# Fitting an antibody Fv to a Streptomyces crystallin-domain protein

A site that mixes aromatic rings, charged side chains and exposed backbone asks a binder to cover nonpolar surface while finding partners for the polar groups it takes out of water. The target here, a beta/gamma crystallin 'Greek key' domain-containing protein from Streptomyces, presents that mixture across strands and loops. All structures and binding effects described here are predicted by computation rather than measured in a laboratory.

Target: MRIRRTLRTAITSTVMTGVFVLGTGVASASSFLSWEGPQNTGRAKEVFACGCNNIDPNFRAAYRFKHTGQDATMYNQDNCQGQSHFTFHGSQESRDPFGWRSVFFHC

Starting Fv: VH: QVQLQESGPGLVKPSQTLSLTCSFSGFSISTSPYGVGWIRQPSGKGLEWLAYINLEDKKNYNPSLKSRLTISKDTSKNQVSLKITSVTAADTAVYFCARSQGYLITYWGQGTLVTVSS VL: DIQMTQSTSSLSASVGDRVTITCRASQRIDDYLAWYQQKPGKAVKLLIYYASSLASGVPSRFSGSGSGTDYTLTISSLQQEDFATYFCQQFYSDPPTFGQGTKLEIK

Predicted structure:
Amino acid sequence: MRIRRTLRTAITSTVMTGVFVLGTGVASASSFLSWEGPQNTGRAKEVFACGCNNIDPNFRAAYRFKHTGQDATMYNQDNCQGQSHFTFHGSQESRDPFGWRSVFFHC
Amino acid sequence: QVQLQESGPGLVKPSQTLSLTCSFSGFSISTSPYGVGWIRQPSGKGLEWLAYINLEDKKNYNPSLKSRLTISKDTSKNQVSLKITSVTAADTAVYFCARSQGYLITYWGQGTLVTVSS
Amino acid sequence: DIQMTQSTSSLSASVGDRVTITCRASQRIDDYLAWYQQKPGKAVKLLIYYASSLASGVPSRFSGSGSGTDYTLTISSLQQEDFATYFCQQFYSDPPTFGQGTKLEIK
């Protein structure tokens, strides 16, 4: 099935405020980037909102998890339901397809 | 290159415990999200999954066989082992180990035949 | 448990033929279906995942289709190396379950 269901795309907001003038960028949160094609080919989609994010069913042929401070827990059901499968504690990637349906970012 | 290889006893007598070992290379279970598990195929029959284990020591067993199955891992040796207690002729099969991500099986071993016979 | 049925246990065809192998699930599996090729003495090989996605290194003459409960594997021009047993598998829910296989024999 090539019909795509995009459950959620989150955008990292930029906020830099302090006791003094700031001119710096915003540190990115941890994120899960996944590809439509195996071996990290074709288009990719990224999710990064704190809490639960559903992964687009058509973008599960490869992934890259970028850890910038938040761990991520993977689930085999939508909406982070059921028993969790695995928790990423550091950056990791794979060229192989996966069956995870959702990811929970621990902020 | 991802490879998995099963080793087992070949022949086991009824009522004994069958022990199987999967040795793998090209990935590590100690730092990765992979599950490694066991699937069997009796002669002329379909495939039946048995159990899997991952880095976090999460274990899933086929409910119909759970009381007889024990899966374990040795992360320093890149090995996963399965024990099946109280074997009968019904446990005669080719036994495969396999690697998955989120229940999608992507790599298999070649299988090892185990025969339960007096 | 979700039962997977391959109604044809064996199939004979000639080199160059178009061959289809069918698989039916006892309930909807929403494209959570994989196809495998099994040859004696060889590691089982993933051909198709998510019903229609071609695994890396698999020849383009292989394709998968279907939705809901009914799925097919197609070989568009059969080659001598394609005679083997073909299994479908659902990975929609625990436990994963397999069809009984279809043995493809060359006339």

Numbering is sequential along each chain, without an antibody scheme. Binder residues carry VH or VL, and unprefixed residues belong to the target. Each design is made from, and compared with, the best so far, called the parent.

## CDR-H2 and the strand at H85

The first design is VH N54D, at an asparagine that hydrogen-bonds to the backbone of H85. The predicted effect is neutral, and the starting Fv remains the parent. Aspartate only grazes H85, which suggests that the original bond contributes little.

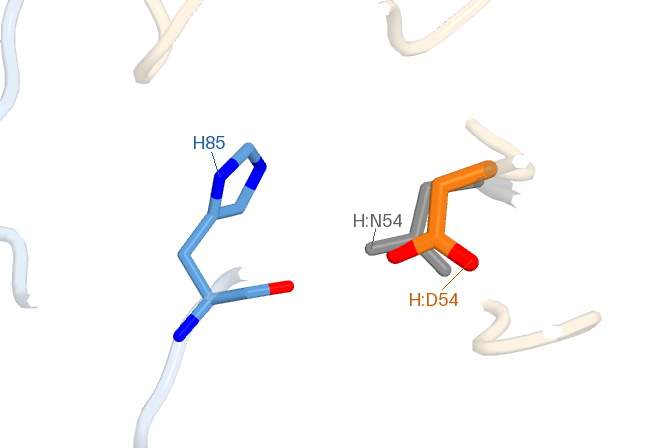
VH N54D beside H85, with the old side chain gray, the new one orange and the target blue. The close-ups each come from a single predicted structure, whose polar contacts are dashed; the text counts only contacts that most of the models share.

VH E56I replaces a glutamate that rests against F86 and hydrogen-bonds to the T87 backbone. Its predicted effect is strongly negative, so the parent stays. Isoleucine makes no lasting contact. Its side chain cannot hydrogen-bond, and that bond may be what holds this position against the strand.

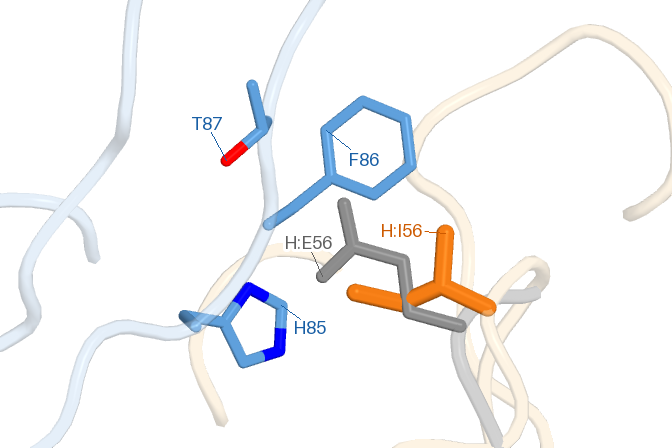
VH E56I with target H85, F86 and T87.

## Around R60 and P97

In VL Y50Q, the outgoing tyrosine lies against R60 and hydrogen-bonds to it and to the F98 backbone. The predicted effect is negligible, and the mutation is not kept. Glutamine merely brushes P57 and R60, so the tyrosine's contacts appear dispensable in this parent.

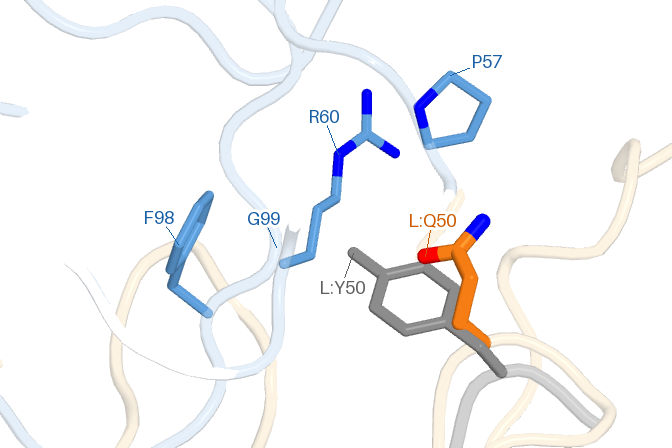
VL Y50Q with target P57, R60, F98 and G99.

VH T106F puts an aromatic ring in place of a CDR-H3 threonine touching P97. Here the predicted effect is negative, and threonine stays. Phenylalanine reaches both D96 and P97, but VL S56 stops packing against Q39. The larger side chain may shift the neighboring light-chain loop.

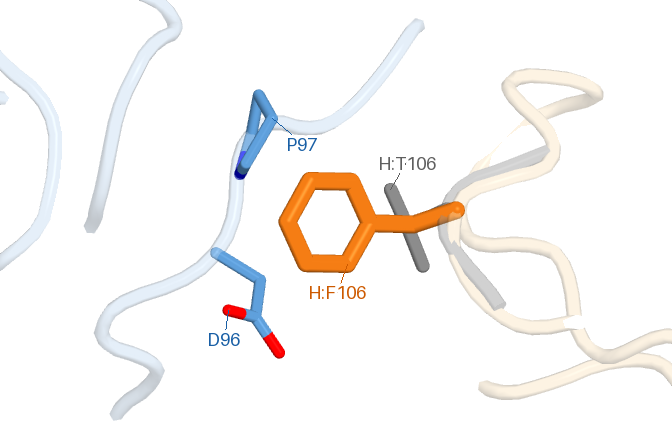
VH T106F with target D96 and P97.

The framework mutation VL Y49D exchanges a tyrosine that covers A61 and P97. With a negative predicted effect, it is set aside. Aspartate forms a salt bridge with R60 and other contacts appear, but VL Y32 loses its hydrogen bond to R60 and VH Y107 leaves D96. The new charge pair apparently does not repay the lost packing and rearrangement.

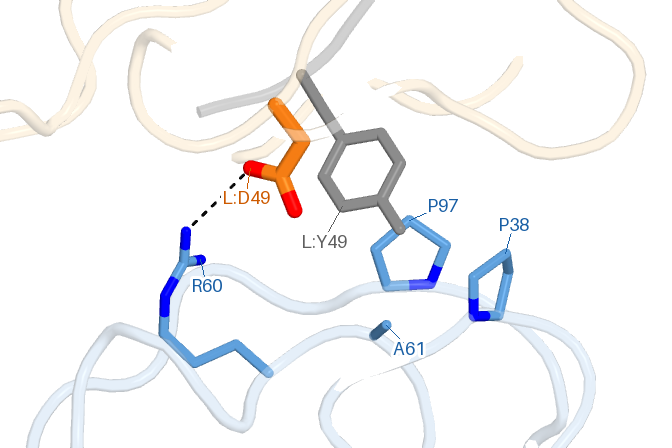
VL Y49D with target P38, R60, A61 and P97.

## The T87 backbone and N76

VH E56D+Y103N shortens the glutamate that contacts F86 and the T87 backbone, and replaces a tyrosine lying against N76. The predicted effect is positive, and this design becomes the parent. Aspartate preserves the glutamate's contacts, while VH N103 stays against N76 and adds a hydrogen bond through its own backbone. VH Q101 also gains packing with Y63, although VH T106 loses it with P97 and VL Y92 with R101. A better-seated CDR-H3 is plausible, but neither mutation can be credited alone.

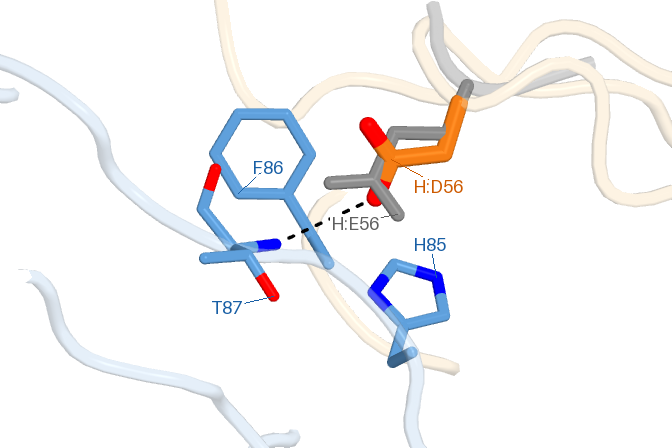
VH E56D with target H85, F86 and T87.

VH D56Q changes that aspartate, still against F86 and bonded to the T87 backbone, to a longer, neutral amide. It is carried forward with a positive predicted effect. Glutamine keeps those contacts, while hydrogen bonds appear from VH Y34 to S94 and from the VL F91 backbone to R101. An amide can both donate and accept hydrogen bonds, and probably costs less than a carboxylate to bury beside F86.

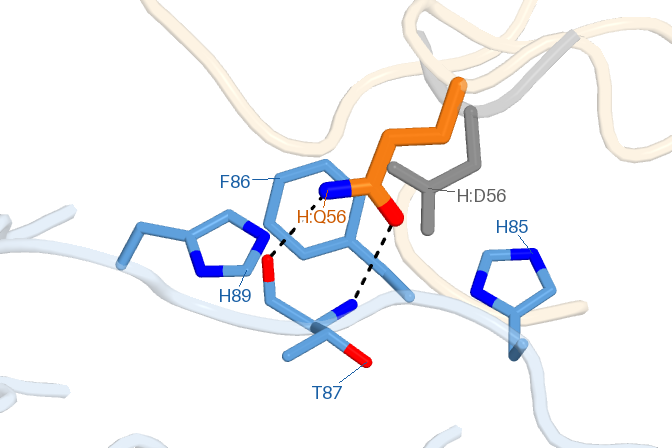
VH D56Q with target H85, F86, T87 and H89.

## CDR-H3 and the loop through G99

VH G102T adds a branched side chain where glycine sits in light contact with N76, H85, G99 and W100. The predicted effect is strongly negative, and glycine is retained. Threonine packs against all of these, but VH Q101 loses its hydrogen bond to Y63, its backbone pairing with G99 and its packing against W100. Glycine likely supplies the room or backbone shape its neighbor needs.

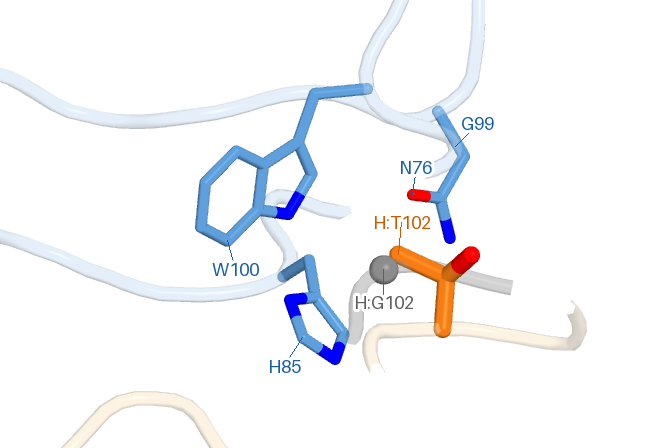
VH G102T with target N76, H85, G99 and W100.

The next design is VH Q101W + VL Y50Q. The heavy-chain glutamine hydrogen-bonds to Y63, S94 and the backbones of D96 and P97, lies against F98 and W100, and pairs backbone to backbone with G99. The tyrosine contacts R60 and the F98 backbone. Together the mutations have a large negative predicted effect, and both are dropped.

Tryptophan packs broadly and keeps the G99 pairing, but makes none of the glutamine's other hydrogen bonds. Bonds from VH T31, VH Y34 and VH Y52 also disappear, while VL Q50 still bonds to R60. Since VL Y50Q alone is neutral in an earlier parent, the tryptophan is the likelier cause.

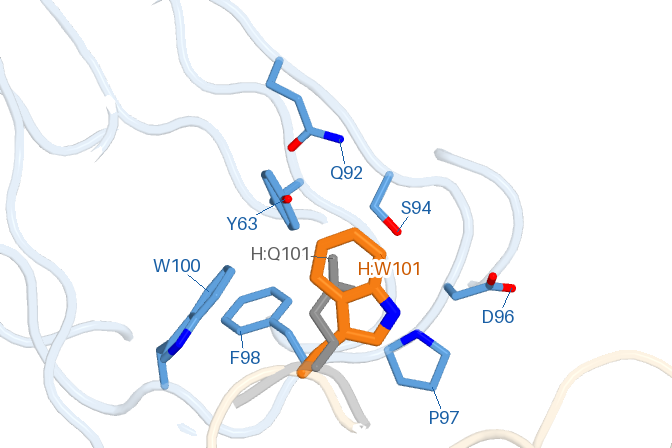
VH Q101W with target Y63, Q92, S94, D96, P97, F98 and W100.

## The aromatic patch and its surroundings

VH L55A + VL A55Q trims a leucine touching F86 and lengthens an alanine with no regular target contact. The predicted effect is positive, making this the new parent. VH A55 has no stable contact, VL Q55 only skims P97, and VH Q101 loses its hydrogen bond to Y63. These contacts do not explain the gain or show which mutation provides it.

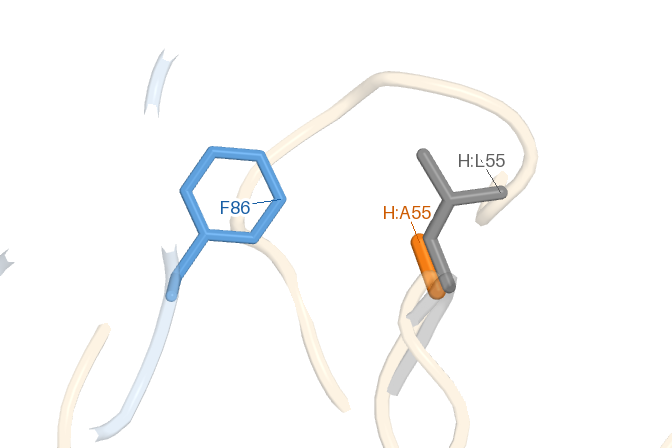
VH L55A with target F86.

VH P33H+Y34L alters CDR-H1, where proline nestles against F86, F88 and W100 and tyrosine hydrogen-bonds to S94. The pair's predicted effect is strongly negative, leaving the parent in place. Histidine keeps the aromatic contacts and bonds to Y63 and Q92, but leucine loses hold of the target and VH Q101 no longer packs against W100. Losing proline's rigidity, the S94 bond or both could be responsible.

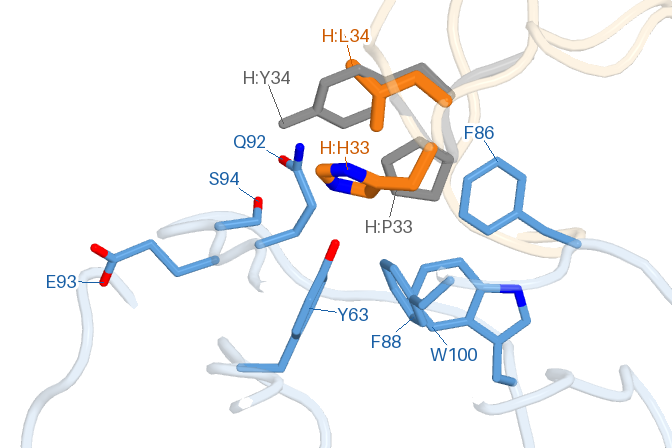
VH P33H+Y34L with target Y63, F86, F88, Q92, S94 and W100.

In VH N103F + VL F91L, the original asparagine touches N76 and bonds to it through its own backbone, while the light-chain phenylalanine's backbone bonds to R101. A strongly negative predicted effect rules the pair out. VH F103 retains the N76 contacts, but VL L91 scarcely reaches R101, and VL Y50 loses its R60 packing and F98 backbone bond. The light-chain side seems to be displaced, though either mutation could cause that.

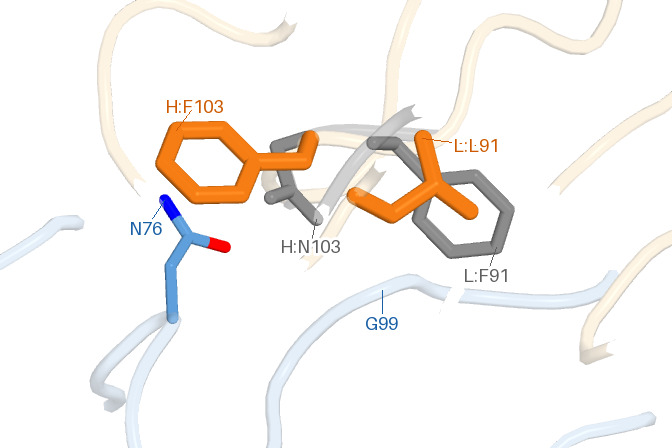
VH N103F + VL F91L with target N76 and G99.

VH P33Q+K58E replaces the proline on F86, F88 and W100, along with a lysine that hydrogen-bonds to the side chain and backbone of S84. The predicted effect is negative, and neither mutation is kept. Glutamine maintains the aromatic packing and bonds to Y63, whereas glutamate makes only glancing contact with S84 and H85. The lost S84 bonds may matter, but their cost cannot be separated from that of replacing proline.

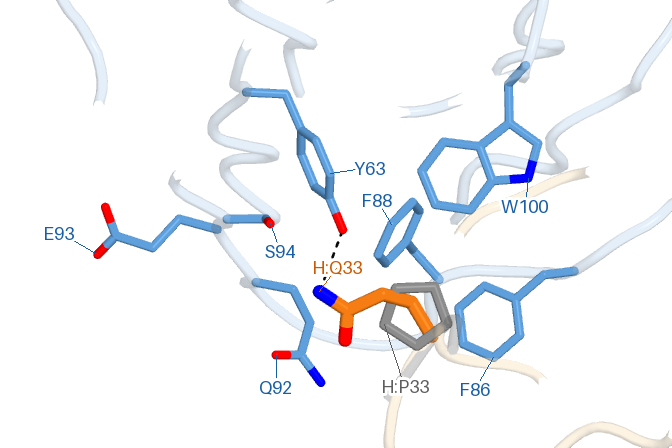
VH P33Q with target Y63, F86, F88 and W100.

VH Y52N+L104A shrinks a tyrosine resting on H85 and a leucine spanning P97 and F98. This gives a negative predicted effect, so the parent stands. Asparagine has no persistent contact, and alanine reaches only F98. Some contacts form elsewhere, but VH N103 loses its bond to N76 and VL Y50 loosens from R60 and F98. Reduced nonpolar coverage at either position is a reasonable explanation.

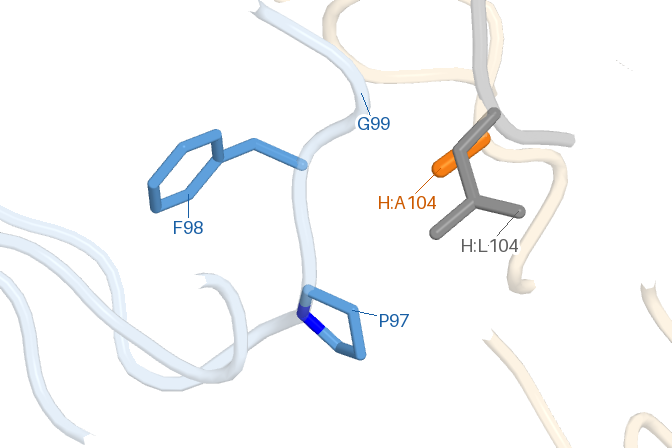
VH L104A with target P97, F98 and G99.

VH A55F+G102Y places rings at an alanine with no stable contact and at the glycine that brushes N76, H85, G99 and W100. The predicted effect is strongly negative, and the parent is unchanged. The complex cannot be modelled reliably, so no new contacts can be described. Crowding at VH position 102 would agree with the threonine result, although this design does not isolate it.

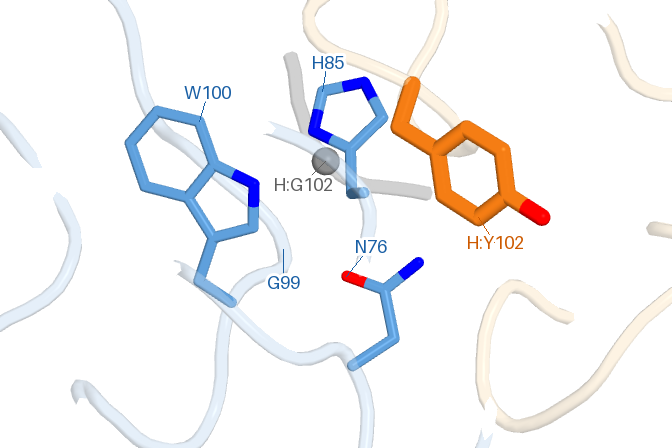
VH G102Y with target N76, H85, G99 and W100.

## The whole interface

The best design carries VH L55A+E56Q+Y103N and VL A55Q. Relative to the starting Fv, the predicted effect is strongly positive, and the interface is modelled with confidence.

Final Fv: VH: QVQLQESGPGLVKPSQTLSLTCSFSGFSISTSPYGVGWIRQPSGKGLEWLAYINAQDKKNYNPSLKSRLTISKDTSKNQVSLKITSVTAADTAVYFCARSQGNLITYWGQGTLVTVSS VL: DIQMTQSTSSLSASVGDRVTITCRASQRIDDYLAWYQQKPGKAVKLLIYYASSLQSGVPSRFSGSGSGTDYTLTISSLQQEDFATYFCQQFYSDPPTFGQGTKLEIK

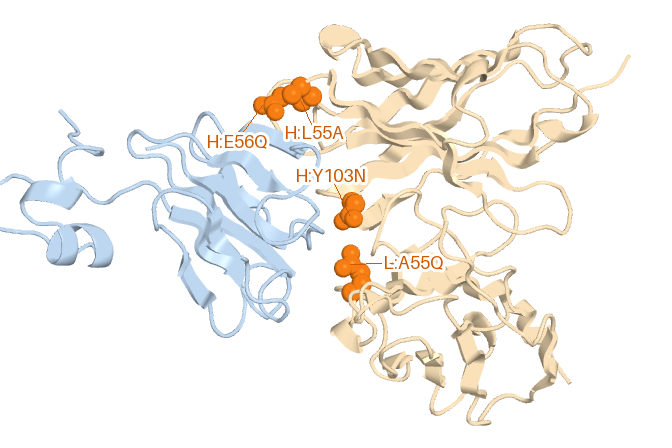
The final complex, with the target pale blue, the binder pale orange and side chains that differ from the start as orange spheres.

The predictions favor a CDR-H3 fitted closely to the loop from D96 to W100. That means glutamine at VH 101 to bond with S94 and the loop backbone, glycine at VH 102 to leave room, and probably a leucine-sized group at VH 104 over P97 and F98. VH R99 adds a salt bridge to D96, though no design tests it. At the T87 backbone, the predictions favor a hydrogen-bonding side chain at VH 56, with glutamine preferred to aspartate. Beside P97, they favor tyrosine over aspartate at VL 49.

Paired mutations give less direct support for keeping VH P33 on the aromatic patch, VH K58 at S84, VH N103 at N76, and the rings of VH Y34, VH Y52 and VL F91. VH A55 and VL Q55 are favored as a pair, while VH 54 and VL 50 each tolerate the one substitution tried.

The predictions argue against added bulk at VH 101, VH 102 and VH 106, and against isoleucine at VH 56. On this surface, extra packing tends to lower predicted binding when it comes at the expense of hydrogen bonds to the target's backbone.